# Nanobody variants against the quinol monooxygenase YgiN

Target, YgiN from Actinomycetes: MTDGPSSEVLRVVATIPITAEGVAAAGAALAALAAASERDEEGCVGYEVFESTSAPGTFVTIEAWRSVDDMNAHMSTPHVAEAFGVLGPLLAGELGLHTLKPLA

Starting nanobody (VHH): EVQLVESGGGVVQPGRSLRLSCAASGFTLSDDPMHWVRQAPGKGLEWIGNIRSDGSIDYNPSLKSLVTISRDDSTNTLYLQMNSLRAEDTAIYYCARIHLGDWELTPAKVEFSWGKGTLVTVSS

In silico complex, binder last:
């Protein structure tokens, strides 16, 4: 990890399309995931969850991680496994994930 | 096609042991972190533990003395050994794969696979 202004957090956006029947359960699971990630992972700088207003049933996470390694470690946590157990049967499409490069 | 098939469940008496299996196809088990989770009737999912690609294992602290996770790479099979079973261990047990592709490539793909589960009933 480099010091100073050249050091930046890793920013991530995920899109999670959920069936109409699953929206309440998915929202609760994602809220718990966000809370556990911020509480239990030192590498989690931020983890916010939203439901799209333009595509109802699509949830969006806005995440910030201290490093790539911390984001990879996230996938081995109990709270991710628990969340995906709820979300998996409820998906209406593929889960997308974008890592972000700042342009300004 | 990725598939995960759990087996080895059944009715057992309290105090007994049971080993569950998770047969994987369509991917190599040692390439991804693998998880065991369970769901008791009327309850939420409870994480049991994981095994990582390098073989390191973490357990739910409340279950650590009762369970052992192992992997047989030659048969592509994940195992959960459970000892001293209690009525509260009655649940459907699932194995799960969470695969994050090369996420420096955009868009990255997250794949997860979840078996249909195997029921364990601990009953007199």
């Amino acid at each position: 990890m480099t010091d100073g202004p050249s050091s930046e957090v890793l920013r991530v956006v995920a899109t999670i399309p959920i069936t109409a029947e699953g929206v309440a359960a998915a929202g609760a699971a994602l809220a718990a995931l966000a809370a556990a990630s911020e509480r239990d992972e030192e590498g989690c700088v931020g983890y916010e969850v939203f439901e799209s207003t333009s595509a109802p049933g699509t949830f969006v996470t806005i995440e910030a991680w201290r490093s790539v390694d911390d984001m990879n470690a996230h996938m081995s946590t109990p709270h991710v496994a628990e969340a995906f157990g709820v979300l998996g049967p409820l998906l209406a499409g593929e889960l997308g994930l974008h890592t972000l490069k700042p342009l300004a | 096609e990725v598939q995960l098939v759990e087996s080895g469940g059944g009715v057992v008496q309290p105090g007994r042991s049971l080993r569950l299996s998770c047969a994987a196809s369509g991917f190599t088990l040692s390439d991804d972190p693998m998880h065991w989770v369970r769901q008791a009737p009327g309850k939420g999912l409870e994480w049991i533990g994981n095994i990582r690609s390098d073989g390191s294992i973490d357990y739910n602290p409340s279950l650590k003395s009762l369970v052992t996770i192992s992997r047989d790479d030659s048969t592509n099979t994940l195992y959960l050994q459970m000892n001293s079973l209690r009525a509260e261990d009655t649940a459907i047990y699932y194995c799960a794969r969470i695969h994050l592709g090369d996420w420096e490539l955009t868009p990255a793909k997250v794949e997860f696979s979840w078996g249909k589960g195997t029921l364990v009933t601990v009953s007199s």

The site on YgiN combined a largely helical stretch, from Val68 to Gly88, with a loop and strand running from Glu94 to Thr99. The nanobody's CDR1 and CDR2 met the target around Met75 and Ser76, its framework lay against the surface from Pro78 to Val86, and its CDR3 covered Phe84 and reached the strand.

Residues are numbered sequentially along each chain, not by an antibody scheme. Each variant carried swaps in the binder and was compared with the baseline, the best design up to that point. All structures and effects described here are model predictions, plausible but untested by experiment.

## 1. p.Trp103Leu and p.Phe112Tyr

With p.Trp103Leu and p.Phe112Tyr, both in CDR3, the variant scored above the starting design and became the baseline. Leu103 kept the tryptophan's contacts with target Val68, Met71 and Thr99, but gave up Leu10 and a hydrogen bond to Asn72. Tyr112 lay against target Phe84 and Gly88, as the phenylalanine had. Binder Pro33 and Arg52 also gained contact around target Ser76, suggesting a closer fit, though neither swap could be credited alone.

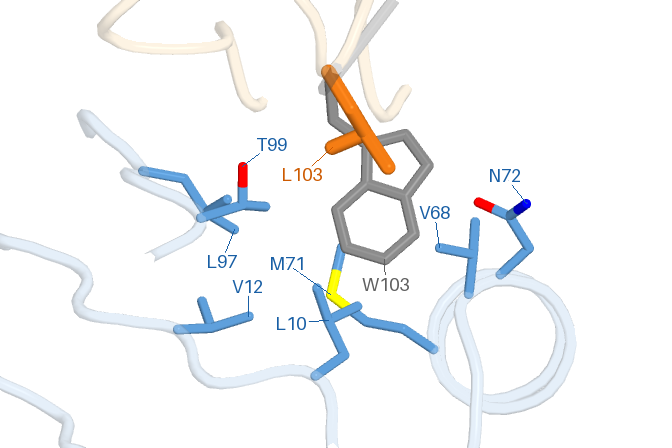
The p.Trp103Leu swap, with the old side chain gray, the new one orange, and target residues including Val68, Met71, Asn72 and Thr99 blue. Only one of the repeated predictions is pictured each time, with dashes for its possible hydrogen bonds; the description keeps to bonds found in a majority of the models.

## 2. p.Asn50His and p.Lys109Glu

Pairing p.Asn50His in CDR2 with p.Lys109Glu in CDR3 gave a far lower predicted affinity, and the binder could not be placed reliably. Asn50 had hydrogen-bonded to the backbone of target Ser76, while Lys109 had grazed target Glu94 and Leu95. A ring may have crowded the first site, or the new negative charge may have repelled Glu94.

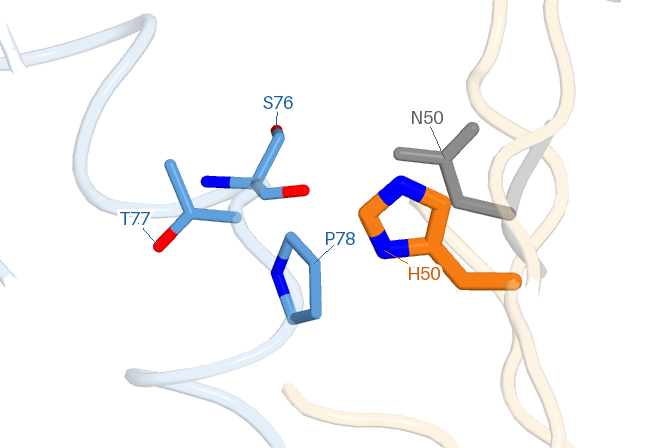
The p.Asn50His swap beside target Ser76, Thr77 and Pro78.

## 3. p.Ile98Tyr

The CDR3 swap p.Ile98Tyr was predicted to destabilize the complex greatly. Ile98 had nestled among target Met75, Val80, Ala81 and Phe84, whereas tyrosine reached only Met75 and Phe84. Binder Pro33 also lost its contacts, and binder Trp47 its backbone hydrogen bond to target Glu82. The long, polar-tipped ring probably fitted this hydrophobic hollow poorly.

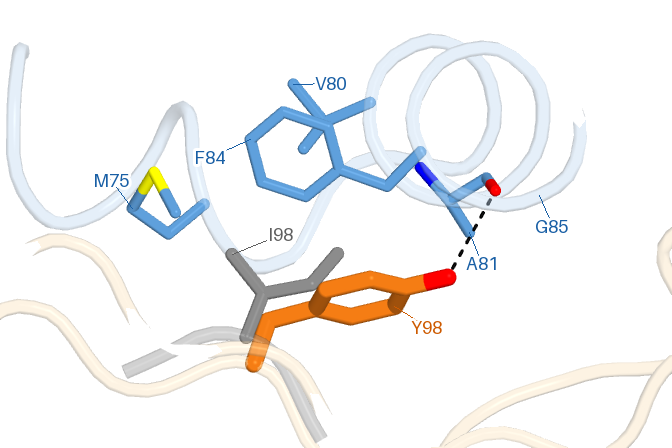
The p.Ile98Tyr swap among target Met75, Val80, Ala81 and Phe84.

## 4. p.Pro33His

The variant carrying p.Pro33His in CDR1 was predicted to bind better. Histidine preserved the proline's packing against target Met75 and Ser76 and added hydrogen bonds to Asn72, including its backbone. Binder Arg52 gained a hydrogen bond to target Ser76, and binder Val110 reached target Met75. The imidazole's ability both to pack and to hydrogen-bond likely suited this partly polar patch. His33 joined Leu103 and Tyr112 in the baseline.

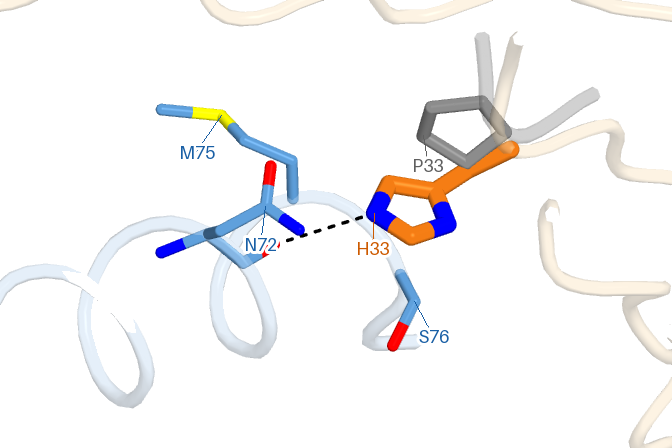
The p.Pro33His swap beside target Asn72, Met75 and Ser76.

## 5. p.Arg52Asn and p.Lys109Arg

Together, p.Arg52Asn in CDR2 and p.Lys109Arg in CDR3 scored far below the baseline. Arg52 had packed against and hydrogen-bonded to target Ser76, which the shorter asparagine hardly reached. Binder position 109 stayed positive and only brushed target Glu94 in either form. The visible loss was thus at position 52, but the two effects were not separated.

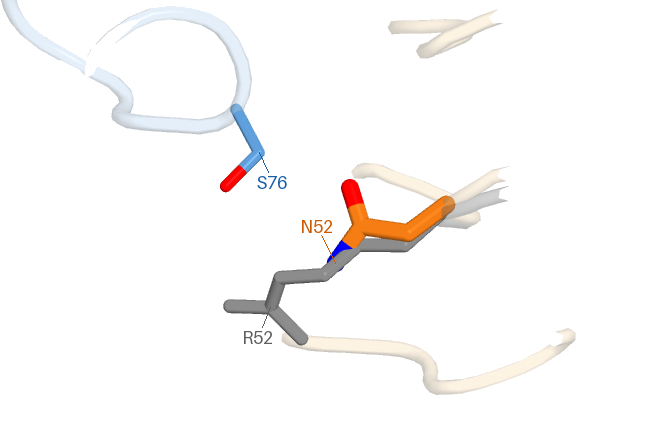
The p.Arg52Asn swap next to target Ser76.

## 6. p.His33Arg and p.Tyr112Phe

A much weaker binder was expected from p.His33Arg with p.Tyr112Phe, and no dependable binding geometry emerged. His33 had hydrogen-bonded to target Asn72, and Tyr112 in this baseline to the backbone of target Gly88. Phenylalanine lacks the tyrosine's hydroxyl but had been accommodated in the starting design, making the long, charged arginine the likelier, though unproven, cause.

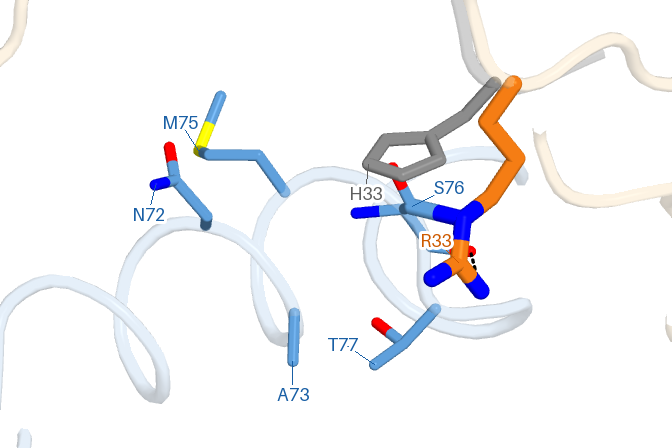
The p.His33Arg swap near target Asn72, Met75 and Ser76.

## 7. p.His33Asn

Predicted affinity was lower with p.His33Asn. Asparagine retained contact with target Ser76 but lost the histidine's hydrogen bonds to Asn72 and its packing against Met75. Binder Val110 also parted from target Met75. Polarity alone seemed insufficient, perhaps because the small amide could not span the patch as the ring did.

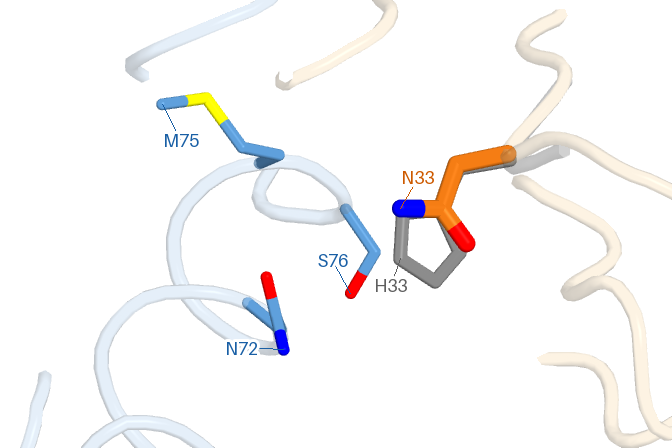
The p.His33Asn swap with target Asn72, Met75 and Ser76.

## 8. p.Tyr112Asn

The p.Tyr112Asn variant scored far below the baseline, with its placement on the target left uncertain. Tyr112 had covered target Phe84, Gly88 and Leu91 and hydrogen-bonded to the Gly88 backbone. A short polar amide was presumably a poor match for this mostly nonpolar surface.

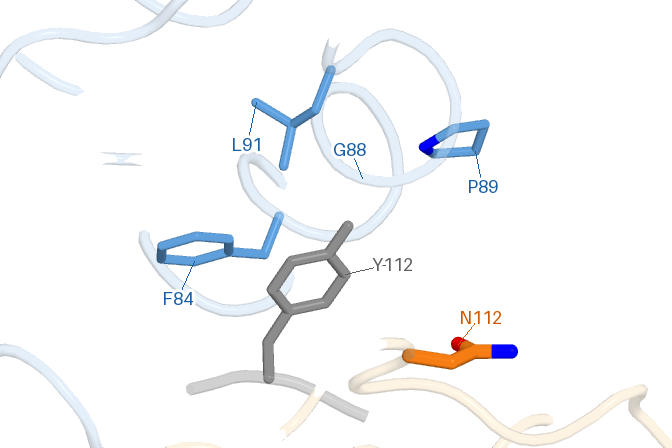
The p.Tyr112Asn variant laid onto the earlier design's pose, near target Phe84, Gly88, Pro89 and Leu91.

## 9. p.His33Gln

With p.His33Gln, the nanobody was predicted to bind much worse. Glutamine traded the histidine's contacts for a hydrogen bond to the backbone of target Met75, while binder His35 lost its own bond to that backbone and its contact with target Ser76. The flexible amide may have displaced its neighbor. New contacts from binder Trp47, Tyr112 and Trp114 did not compensate.

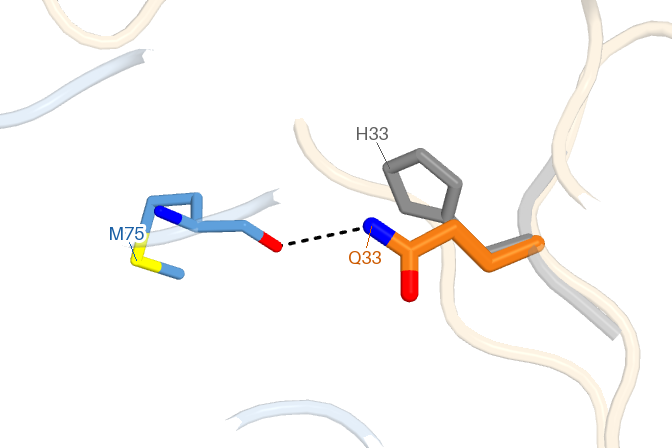
The p.His33Gln swap at target Met75, with the old binder laid onto the new pose.

## 10. p.Tyr112Ile

The p.Tyr112Ile swap was predicted to stabilize the complex. Isoleucine stayed against target Phe84 and Gly88 without the tyrosine's hydrogen bond or its contact with Leu91, suggesting that nonpolar packing mattered most here. Elsewhere, binder His33 gained packing against target Asn72 and exchanged packing for a hydrogen bond at Ser76, which binder Arg52 no longer contacted. The baseline now carried His33, Leu103 and Ile112.

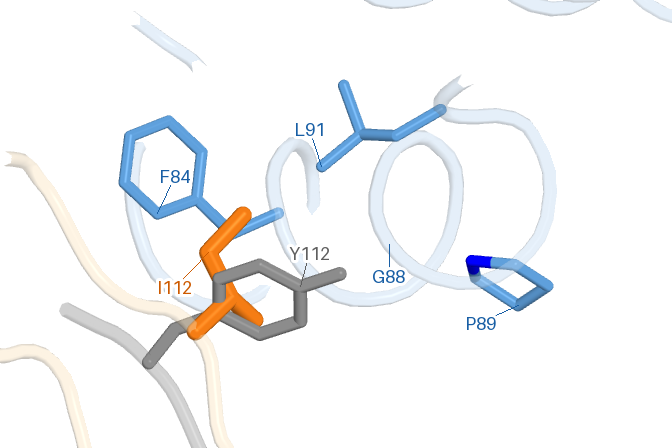
The p.Tyr112Ile swap facing target Phe84, Gly88, Pro89 and Leu91.

## 11. p.Asn50Ser and p.Lys109Leu

The combination of p.Asn50Ser and p.Lys109Leu scored about level with the baseline and was not carried forward. Serine, small and polar like asparagine, kept the hydrogen bond to the backbone of target Ser76 and added packing there. Leucine still lay against target Glu94 but could not form the salt bridge that lysine made in this baseline. Binder His33 also lost its hydrogen bonds to target Asn72. These losses were either cheap or offset by new packing, which included binder Leu45 against target Glu82.

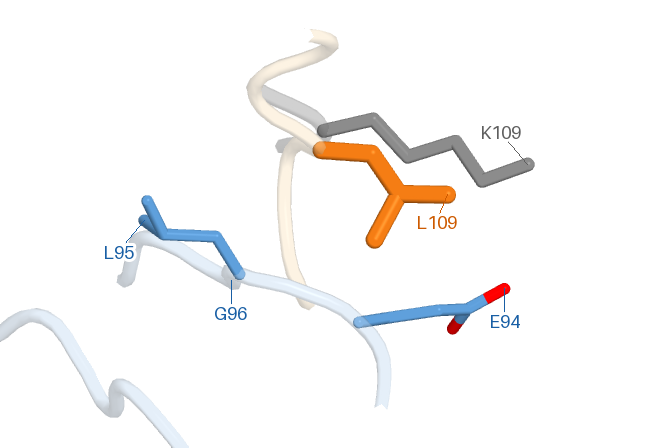
The p.Lys109Leu swap alongside target Glu94, Leu95 and Gly96.

## 12. p.His33Trp and p.Ala108Leu

Predicted affinity was far lower for p.His33Trp with p.Ala108Leu, and the model settled on no convincing arrangement. His33 had fitted against target Asn72, Met75 and Ser76, while Ala108 in CDR3 had made a backbone-to-backbone hydrogen bond with target Leu97. Both swaps added bulk where the chains came close, so either could have pushed them apart.

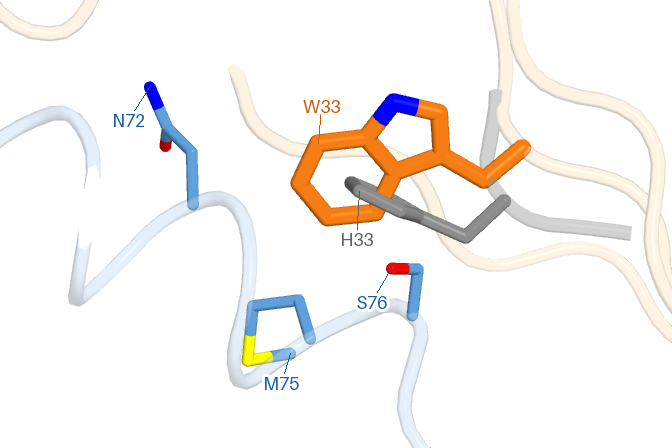
The p.His33Trp swap beside target Asn72, Met75 and Ser76.

## 13. p.Leu100Val and p.Pro107Gln

The CDR3 swaps p.Leu100Val and p.Pro107Gln were expected to make a far weaker binder. The shorter valine kept the leucine's contact with target Met75 but not Met71, and glutamine kept the proline's contact with target His98 but not Gly96. Binder His33 and His35 also lost hydrogen bonding to target Asn72 and Met75, respectively. Looser CDR3 packing, from either swap, may have unsettled CDR1.

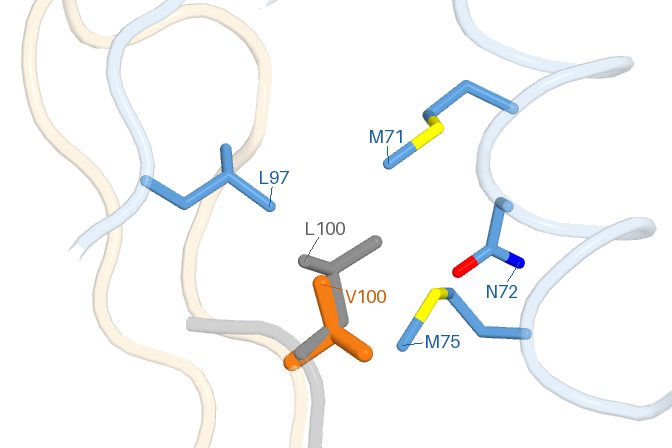
The p.Leu100Val swap among target Met71, Asn72, Met75 and Leu97.

## 14. p.His33Leu

On its own, p.His33Leu scored far below the baseline. Leucine could not reproduce the hydrogen bonds to target Asn72 and Ser76, and only skimmed Met75 and Ser76. Binder His35, Ile98 and Leu100 all lost their interactions with target Met75, suggesting that His33 had helped seat the nanobody around that methionine.

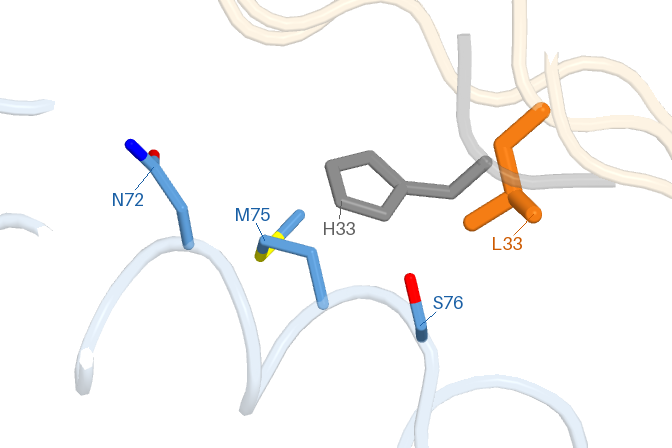
The p.His33Leu swap near target Asn72, Met75 and Ser76.

## 15. p.His33Ile

The p.His33Ile variant was predicted to bind much worse. Of the histidine's target partners, isoleucine touched only Ser76, and binder His35 and Ile98 again lost their hold on target Met75. Binder Thr106 and Trp114 picked up contacts, but a branched aliphatic side chain appeared unable to stand in for the flat, polar ring.

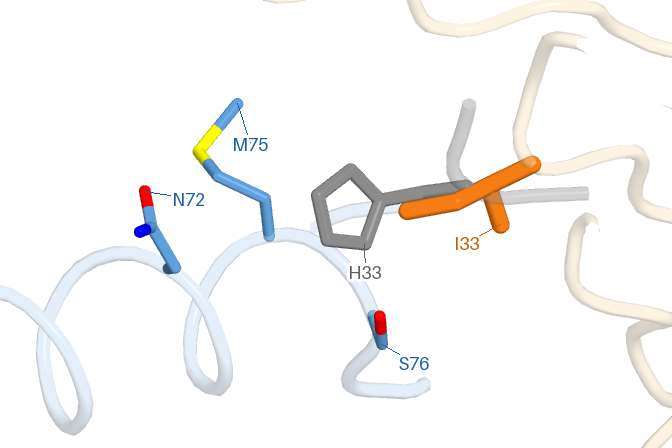
The p.His33Ile swap with target Asn72, Met75 and Ser76.

## 16. p.Leu103Ser

Introducing p.Leu103Ser lowered predicted affinity sharply and left no trustworthy model of the complex. Leu103 had rested against target Val68, Met71 and Thr99, as tryptophan had in the starting design. Serine was probably too small and polar to cover this largely hydrophobic patch between helix and strand.

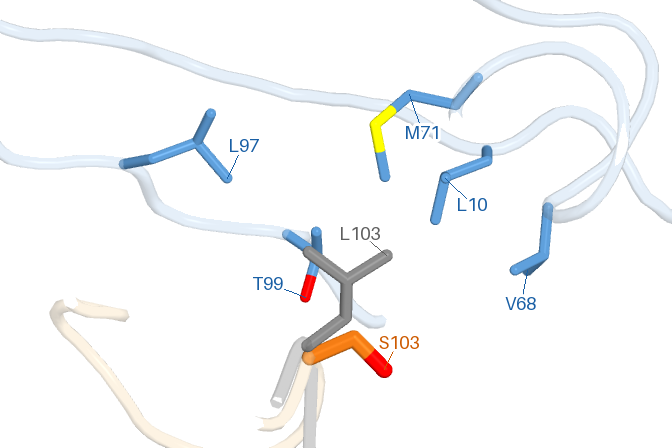
The p.Leu103Ser swap facing target Val68, Met71 and Thr99.

## 17. p.His35Gln

In CDR1, p.His35Gln was predicted to destabilize the complex severely. His35 had hydrogen-bonded to the backbone of target Met75 and touched Ser76 and Ala81. Glutamine bonded to the Ala81 backbone instead, and the nanobody shifted. Its framework residues Val37 and Leu45 gained contacts, while its His33 came away from target Asn72. His35 therefore seemed to help set the binding orientation.

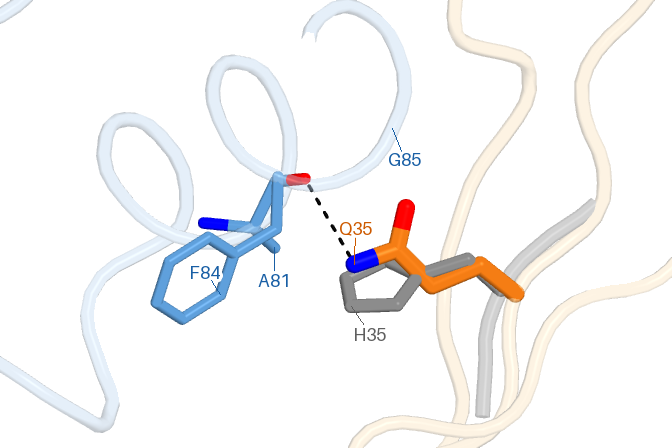
The p.His35Gln swap near target Ala81, Phe84 and Gly85, with the old binder laid onto the new pose.

## 18. p.His33Leu and p.Leu103Ile

Combining p.His33Leu with p.Leu103Ile gave a variant that scored far below the baseline. Leu33 touched only target Ser76, and binder His35 and Ile98 disengaged from target Met75. Ile103 kept target Val68 and made a backbone hydrogen bond to Thr99, but lost the leucine's packing against Met71 and Thr99. Since p.His33Leu had been very costly alone, the effect of Ile103 remained unclear.

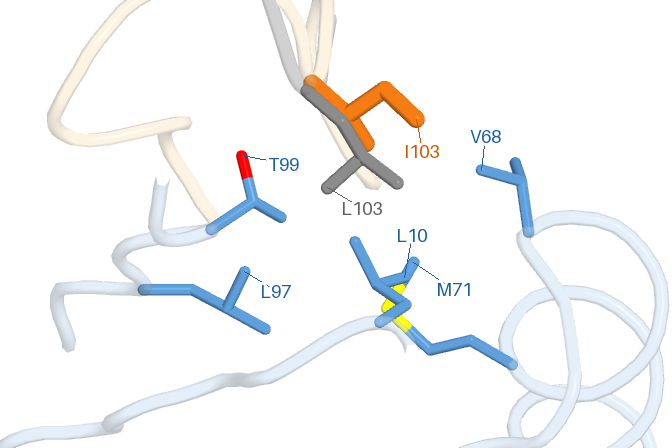
The p.Leu103Ile swap among target Val68, Met71 and Thr99.

## 19. p.Val110Pro

With p.Val110Pro in CDR3, the variant was expected to be a much weaker binder, and its position could not be modelled with confidence. Val110 had sat among target Phe84, Leu95 and Leu97. Proline restricts the backbone and lacks an amide hydrogen, so it may have disturbed both this packing and the nearby pairing of binder Ala108 with the target strand.

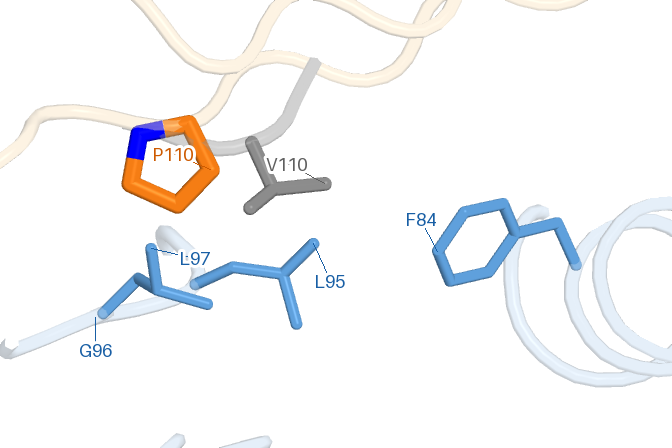
The p.Val110Pro swap beside target Phe84, Leu95, Gly96 and Leu97.

## The final design

Variant 10 ranked highest in the series. It carried p.Pro33His, p.Trp103Leu and p.Phe112Ile relative to the start, scored far above that design, and had a confidently predicted interface.

Final sequence: EVQLVESGGGVVQPGRSLRLSCAASGFTLSDDHMHWVRQAPGKGLEWIGNIRSDGSIDYNPSLKSLVTISRDDSTNTLYLQMNSLRAEDTAIYYCARIHLGDLELTPAKVEISWGKGTLVTVSS

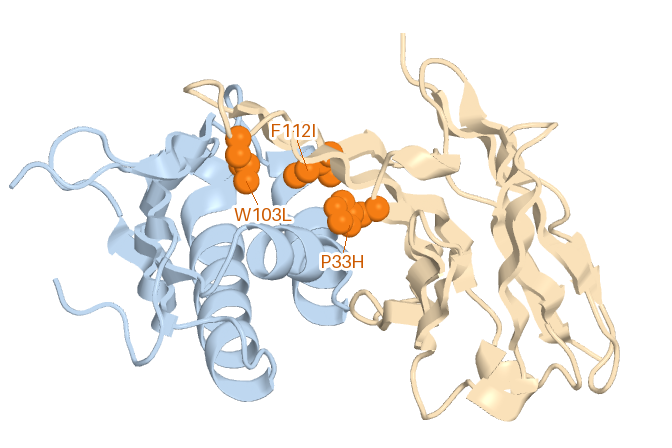
The whole final complex, with the target pale blue, the binder pale orange and the side chains that differ from the start as orange spheres.

## What YgiN wants from a binder

The predictions favored histidines at binder positions 33 and 35, where compact rings packed and hydrogen-bonded around target Asn72, Met75 and Ser76. Every variant that replaced either histidine scored lower, often losing the His35 bond to the target's Met75 backbone.

In CDR3 they favored medium-sized aliphatic side chains: Ile98 and Leu100 around target Met75, Leu103 against target Val68 and Met71, and Val110 and Ile112 against target Phe84. Binder Pro107 and Ala108 lay along the target strand, while framework Leu45, Trp47 and Trp114, which were never varied, completed the interface. A small hydrogen-bonding residue seemed to suit binder position 50, and the Lys109 salt bridge appeared dispensable, at least alongside Ser50.

The predictions argued against amides or branched aliphatics at binder position 33, glutamine at 35, tyrosine at 98, small polar residues at 103 or 112, and proline at 110. Arg33, Trp33, His50, Asn52, Val100, Gln107, Leu108, Glu109 and Arg109 appeared only in low-scoring double swaps, so the case against each was less certain.